# Side-chain replacements in a nanobody modelled against a putative restriction endonuclease domain

The starting design was a nanobody (VHH) that lay with its CDR3 loop along the strands of the target, a putative restriction endonuclease domain-containing protein. All structures and effects on binding were computational predictions, not measurements.

Target: MALPQKQVYTSEDYWNLPDGQRAELIDGKLYAMAPPYRIHQELVGELYSTIHNYIHLKNGFCKVYPAPFAVNLTANDKTWVEPDISVICDKSKLSDRGCEGAPDWIIEIVSPGSSRMDYSVKLFKYRTAGVREYWIVNPLKKVVQTYSFEGEEDSNAFLFDEEIPVHIFDGLTIKISELLQ

Starting design: QVQLVESGGGSVQAGGSLRLSCAASGRTSSIRVMAWFRQAPGKERENVAVIGWKDGYTYYAESVKGRFTISRDNAKNTVYLQMNSLKPEDTAVYYCAALTLSSRSPRTSRLYLYWGQGTQVTVSS

In silico complex, binder last:
Amino acid sequence: MALPQKQVYTSEDYWNLPDGQRAELIDGKLYAMAPPYRIHQELVGELYSTIHNYIHLKNGFCKVYPAPFAVNLTANDKTWVEPDISVICDKSKLSDRGCEGAPDWIIEIVSPGSSRMDYSVKLFKYRTAGVREYWIVNPLKKVVQTYSFEGEEDSNAFLFDEEIPVHIFDGLTIKISELLQ
Amino acid sequence: QVQLVESGGGSVQAGGSLRLSCAASGRTSSIRVMAWFRQAPGKERENVAVIGWKDGYTYYAESVKGRFTISRDNAKNTVYLQMNSLKPEDTAVYYCAALTLSSRSPRTSRLYLYWGQGTQVTVSS
């Protein structure tokens, strides 16, 4: 939905999308979101549950949200994303509409046709906005790329059957293949 | 971001040698690992050799160990595959690949985002 009808879209355009139409707003351009496949939704549910249960077990104060969940990433009226999983540890960022500013951890689950957005555009946008950790989960290739943006930056690639350490939650590891049985 | 161009493929008799080259350009400072893969008709793509870009660690598939040597020239951003004692079963399209992330499984092709176009190697008996 990056239509030539407007050079620049705003938060108002994002929030006034017709019913049944979903998009992300990135640097003033609207990008339509396709309906997800079953594997995408399975991963969202399993990852949400795993993270939620870990936070609860540790009496943590962070919150985790599955998409749809709106993030006003840069608070400049031109970038609203809907990450598949958002973990926010600064509750002052939470509003009725979603999150104002960068979540601490974002997970995006790749679908056909979203590869450049997740591996390039969003990687840059999340890093510069102050996201602490970013995961790109590719269920077609069965790989995960992880990025830690704190201190000395760290980036890794994992297979679904490898244990993936979570940077922002010391002691949490995730093995995607176990989530998928 | 990273572009890879292979060269050096061709036809050779069994027992002969070929040297493949892979020139990298673009954001070459981000490269962590380079690898050679090959794909014969009707077969899945398989790892041939791996080299760590900075530390020089190498790995070889059992089918080529002792016959093939991977090396690098970081000043030229180029990786080489010296293939000696070639056999008909080495016939394949050979691909250079680059990994810009750390991994414990650098032999697995699906981890690589950057690939060359491939160069044909044909070994006749």

Numbering is sequential along each chain, not by an antibody scheme. Binder Leu101 rested against target Gln145, Tyr147 and Ser155 to Ala157, while binder Ser102 formed backbone hydrogen bonds with target Ser155 and Ala157. Binder Ser105, Thr108 and Leu111 gathered around target Leu159, with Ser105 also hydrogen-bonding to target Glu162. Binder Arg104 and Arg110 bonded to the target backbone at Glu163 and Lys141, respectively.

Each variant altered the binder and was compared with the template, the best design up to that point. Replacements lay in CDR3 unless noted.

## 1. p.Ser105Asn/p.Arg110Asp

Introduced into the starting design, p.Ser105Asn/p.Arg110Asp was a major predicted setback for binding, with no reliable pose. Aspartate cannot reproduce arginine's long reach to target Lys141 and Val143, and asparagine may have disturbed the bond to target Glu162.

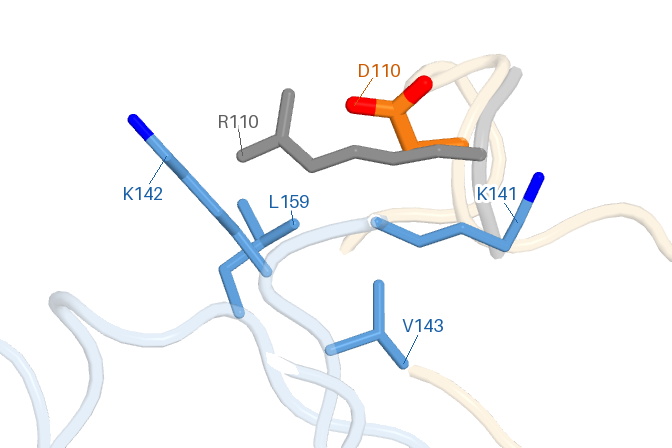
Binder p.Arg110Asp near target Lys141 and Val143, with the old side chain gray, the new one orange and target residues blue. Throughout, dashed lines are the polar contacts of just the one model drawn; some don't hold up in repeat predictions, and the text doesn't count them.

## 2. p.Leu101Phe

Following p.Leu101Phe, the binder was predicted to bind more strongly. Phenylalanine met the same target residues as leucine: Gln145, Tyr147 and Ser155 to Ala157. Its broad, flat ring probably covered this patch more fully. This variant became the template.

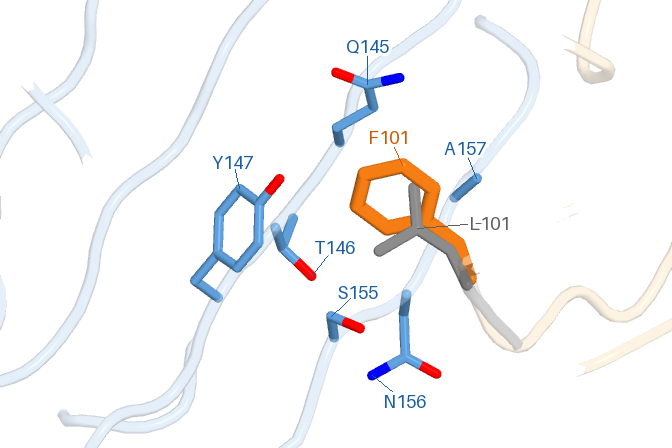
Binder p.Leu101Phe with target Gln145, Tyr147 and Asn156.

## 3. p.Ser105Pro/p.Leu111Ile/p.Leu113Tyr

Compared with the template, p.Ser105Pro/p.Leu111Ile/p.Leu113Tyr was predicted to reduce affinity sharply, and the binder's position became uncertain. Proline removed the hydroxyl that bonded to target Glu162, and isoleucine reshaped the side chain lying on target Val143 and Leu159. Tyrosine added bulk where Leu113 had only grazed target Lys141 and Gln145. Any of these could have contributed.

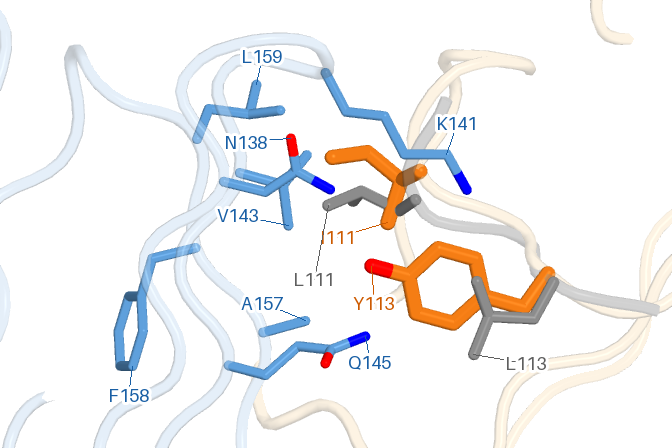
Binder p.Leu111Ile/p.Leu113Tyr, overlaid on the template pose, with target Lys141, Val143 and Leu159.

## 4. p.Phe101Ile

With p.Phe101Ile, the modelled binder held the target far less firmly and had no dependable pose. Since leucine had been accommodated on the patch around target Tyr147, hydrophobicity alone seemed insufficient. Isoleucine's branch next to the backbone may have fitted poorly.

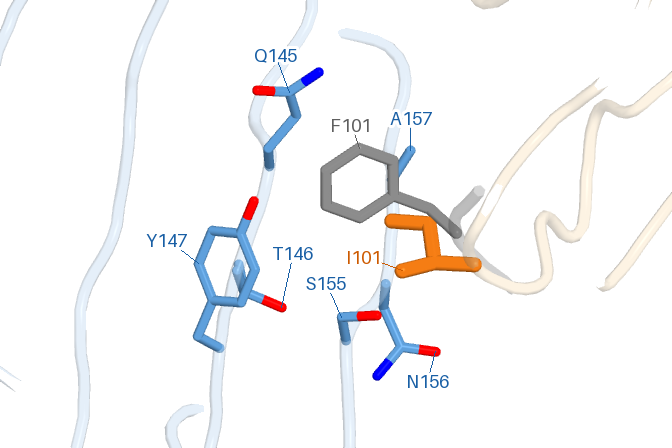
Binder p.Phe101Ile, overlaid on the template pose, with target Gln145 and Tyr147.

## 5. p.Phe101Tyr/p.Arg104His

The pair p.Phe101Tyr/p.Arg104His was a large predicted setback, leaving the pose unresolved. In the template, Arg104 only brushed target Glu162. Tyrosine's added hydroxyl may have crowded the patch around target Tyr147, although the loss of positive charge near that glutamate could also have mattered.

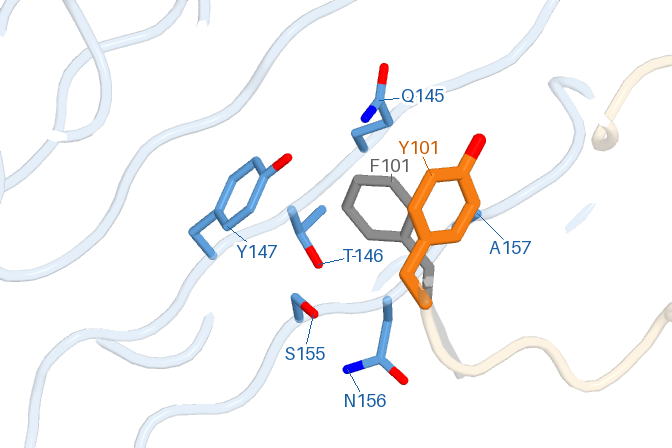
Binder p.Phe101Tyr with target Gln145, Tyr147 and Ser155.

## 6. p.Phe101Tyr/p.Ser103Asn/p.Leu111Trp

Following p.Phe101Tyr/p.Ser103Asn/p.Leu111Trp, predicted binding was much weaker, again without a trustworthy pose. Ser103 had made only slight contact with target Ala157. Tyr101 remained a suspect, but tryptophan may also have been too large for leucine's place on target Val143 and Leu159.

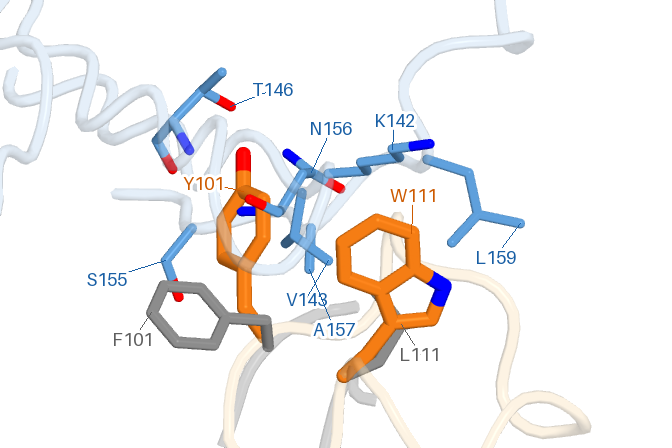
Binder p.Phe101Tyr/p.Leu111Trp, overlaid on the template pose, with target Val143, Ala157 and Leu159.

## 7. p.Phe101Tyr/p.Ser105Lys/p.Tyr112His

Relative to the template, p.Phe101Tyr/p.Ser105Lys/p.Tyr112His was predicted to lower affinity greatly. The binder took a different pose, in which Tyr101 packed against and hydrogen-bonded to target Tyr147 but left the rest of its patch. Lys105 lost serine's contacts with target Leu159 and Glu162, and His112 lost a marginal one with target Lys141. The new hydrogen bond apparently did not compensate.

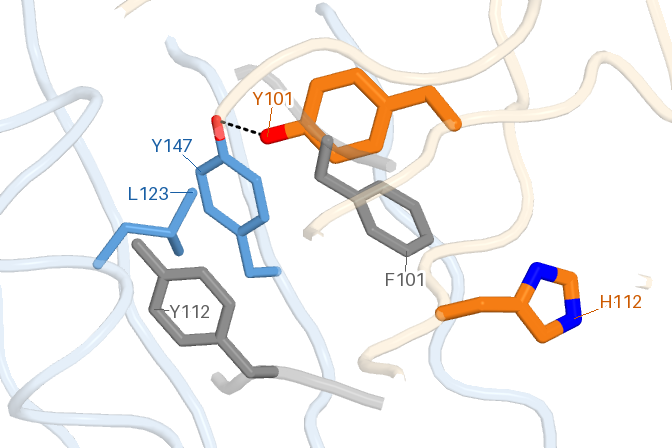
Binder p.Phe101Tyr/p.Tyr112His with target Leu123 and Tyr147, the template overlaid on the variant's pose.

## 8. p.Ser102Phe/p.Thr108Ser

With p.Ser102Phe/p.Thr108Ser, the binder's predicted hold was far weaker. Phe102 kept the backbone bonds to target Ser155 and Ala157, and Ser108 stayed on target Leu159, although binder Arg110 left target Val143. These contacts did not explain so large a drop, but a nonpolar ring may have been ill suited beside target Asp154.

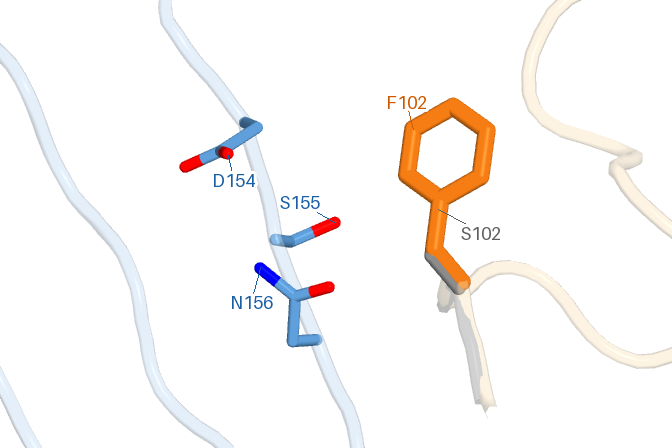
Binder p.Ser102Phe with target Asp154, Ser155 and Asn156.

## 9. p.Ser103Phe

On its own, p.Ser103Phe was a severe predicted setback, and the binder could not be placed reliably. Serine had scarcely touched target Ala157, so little direct contact was at stake. The ring may have crowded the target strand or distorted the binder loop.

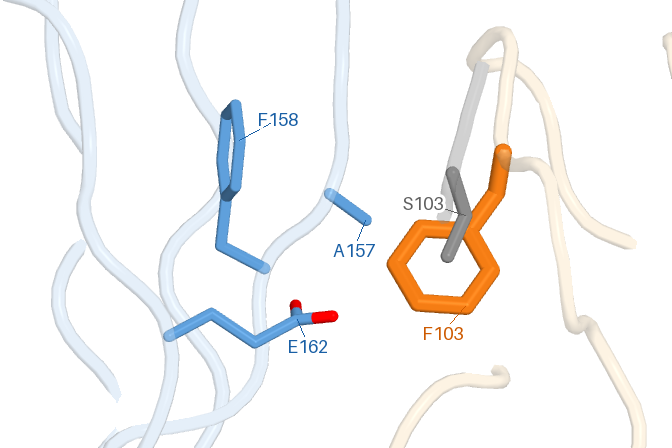
Binder p.Ser103Phe with target Ala157, Phe158 and Glu162.

## 10. p.Tyr57Ser/p.Ser102Asn/p.Thr108Ser

Following p.Tyr57Ser/p.Ser102Asn/p.Thr108Ser, the binder was expected to bind more strongly. Asn102 kept the backbone pairing and added hydrogen bonds to target Asp154 and the Ser155 backbone, a plausible but not isolated source of the gain. Position 57, in CDR2, had no lasting target contact before or after. As in variant 8, Ser108 stayed on target Leu159 and binder Arg110 left target Val143, so those changes were compatible with either outcome. All three replacements entered the template.

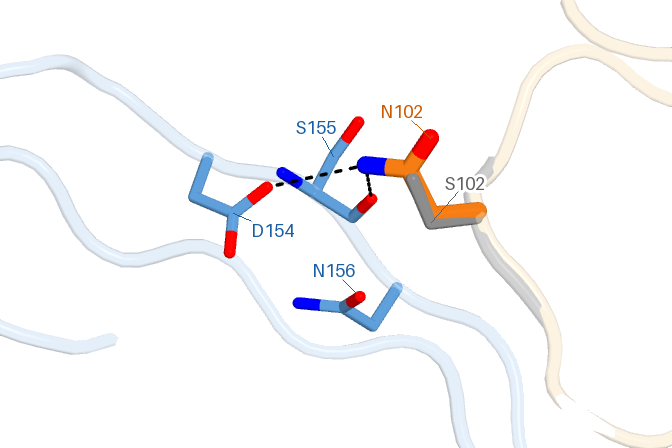
Binder p.Ser102Asn with target Asp154, Ser155 and Asn156.

## 11. p.Val33Thr/p.Leu113Asn

Compared with the template, p.Val33Thr/p.Leu113Asn was predicted to enhance affinity. Position 33, in CDR1, remained outside the interface, and Asn113 gave up leucine's faint contacts with target Arg116, Lys141 and Gln145. Binder Leu111, however, gained packing against target Phe158, suggesting an indirect effect on how the loop sat. Both replacements were carried forward.

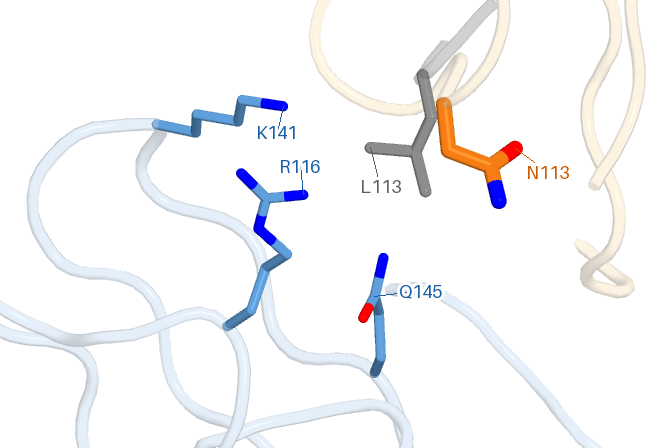
Binder p.Leu113Asn with target Arg116, Lys141 and Gln145.

## 12. p.Phe101Gly/p.Ser103Gly

With p.Phe101Gly/p.Ser103Gly, the modelled binder held the target much less firmly and lacked a credible pose. The ring covering target Gln145 and Tyr147 was gone, as was the serine near target Ala157. Glycines on both sides of binder Asn102 probably also loosened the segment that paired with the target strand.

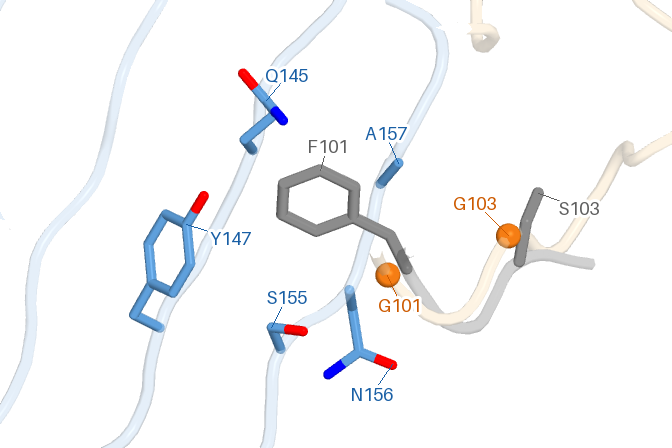
Binder p.Phe101Gly/p.Ser103Gly with target Gln145, Tyr147 and Ala157.

## 13. p.Asn102Leu/p.Ser105Arg/p.Leu111Pro

Introduced together, p.Asn102Leu/p.Ser105Arg/p.Leu111Pro was a major predicted setback, with no well-defined pose. Leucine could not replace asparagine's hydrogen bond to target Asp154, and arginine, despite its charge, may have been too long for serine's place beside target Glu162. Proline shortened the side chain covering target Val143 and Ala157 to Leu159.

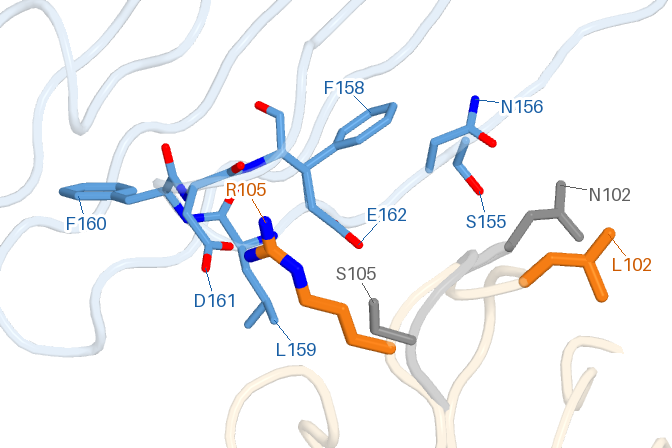
Binder p.Asn102Leu/p.Ser105Arg, overlaid on the template pose, with target Ser155, Leu159 and Glu162.

## 14. p.Phe101Ile

Following p.Phe101Ile in the updated template, predicted binding was again far weaker. This time a pose emerged, in which isoleucine kept most of the patch but missed target Tyr147. Binder Asn102 lost its bond to target Asp154 and binder Leu111 left target Phe158, while binder Asn113 gained a bond to target Lys141. The ring therefore appeared to help position the whole loop.

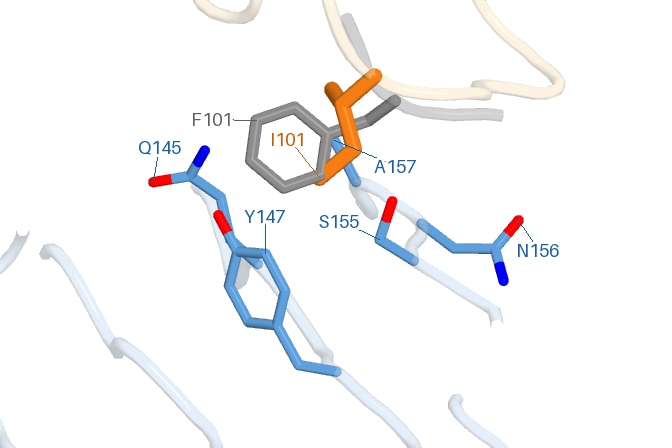
Binder p.Phe101Ile with target Gln145, Tyr147 and Ala157.

## 15. p.Arg104Asn/p.Ser105Tyr

Against the template, p.Arg104Asn/p.Ser105Tyr was predicted to reduce affinity. Tyr105 lay against target Leu159 and Glu162 but lacked serine's hydrogen bond to the glutamate. Asn104 still brushed target Glu162, without arginine's light contacts with target Phe158, Glu163 and Pro165. The added packing apparently did not offset the lost bond and charge.

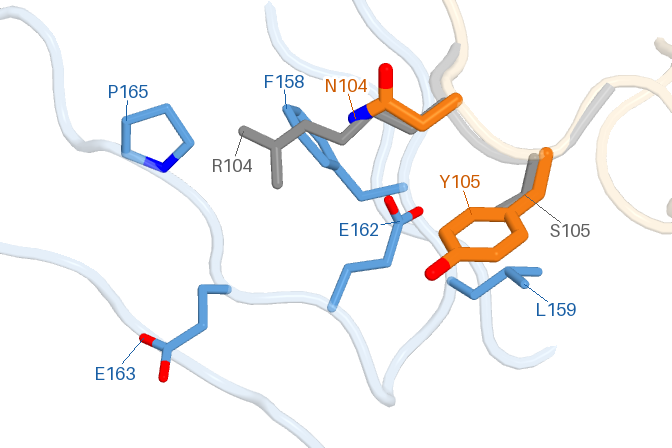
Binder p.Arg104Asn/p.Ser105Tyr with target Leu159, Glu162 and Glu163.

## 16. p.Leu111Ala

With p.Leu111Ala, the binder's computed hold was far weaker. Leucine had covered target Val143, Ala157, Phe158 and Leu159, whereas alanine only just reached Ala157 and Leu159. This single replacement indicated that the hydrophobic patch needed more than a methyl group.

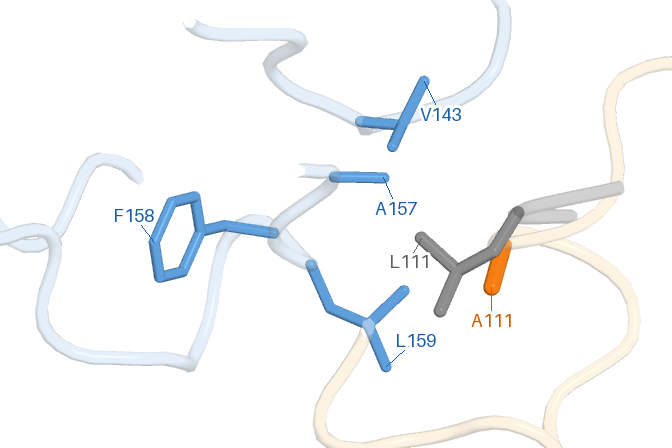
Binder p.Leu111Ala with target Val143, Ala157, Phe158 and Leu159.

## 17. p.Thr100Ile/p.Asn102Gln/p.Leu111Tyr

The combination p.Thr100Ile/p.Asn102Gln/p.Leu111Tyr was a large predicted setback and gave no reliable pose. Thr100 had only skimmed target Ser155. Glutamine's extra length may have misplaced the amide that bonded to target Asp154, and tyrosine may have overfilled leucine's site on target Val143 and Leu159.

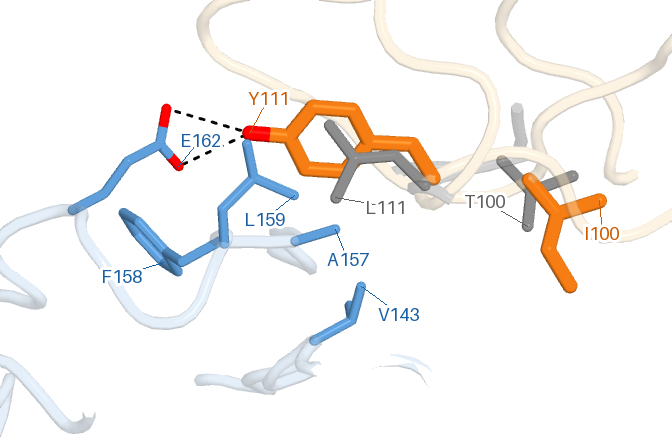
Binder p.Thr100Ile/p.Leu111Tyr with target Val143, Ala157 and Leu159.

## The resulting design and what the target favored

The best design was variant 11, which carried p.Val33Thr/p.Tyr57Ser/p.Leu101Phe/p.Ser102Asn/p.Thr108Ser/p.Leu113Asn. It was predicted to bind far better than the starting design, with a confidently modelled interface.

Final design: QVQLVESGGGSVQAGGSLRLSCAASGRTSSIRTMAWFRQAPGKERENVAVIGWKDGSTYYAESVKGRFTISRDNAKNTVYLQMNSLKPEDTAVYYCAALTFNSRSPRSSRLYNYWGQGTQVTVSS

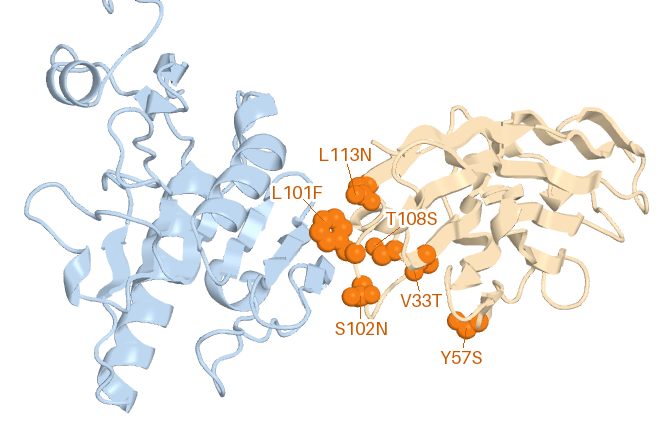
The final complex, with the target pale blue, the binder pale orange and side chains that differ from the start as orange spheres.

The predictions favored a CDR3 paired through its backbone with target Ser155 and Ala157 and held by two hydrophobic anchors: binder Phe101 against target Gln145 and Tyr147, and binder Leu111 on target Val143 and Ala157 to Leu159. Small polar binder residues completed the interface, with Asn102 bonding to target Asp154, Ser105 bonding to target Glu162, and Ser108 resting on target Leu159.

Single replacements argued against isoleucine at binder position 101, phenylalanine at 103 and alanine at 111. Evidence from combined replacements was less certain, but it disfavored tyrosine or glycine at 101, nonpolar or longer side chains at 102, and every tested alternative to Ser105 and Leu111.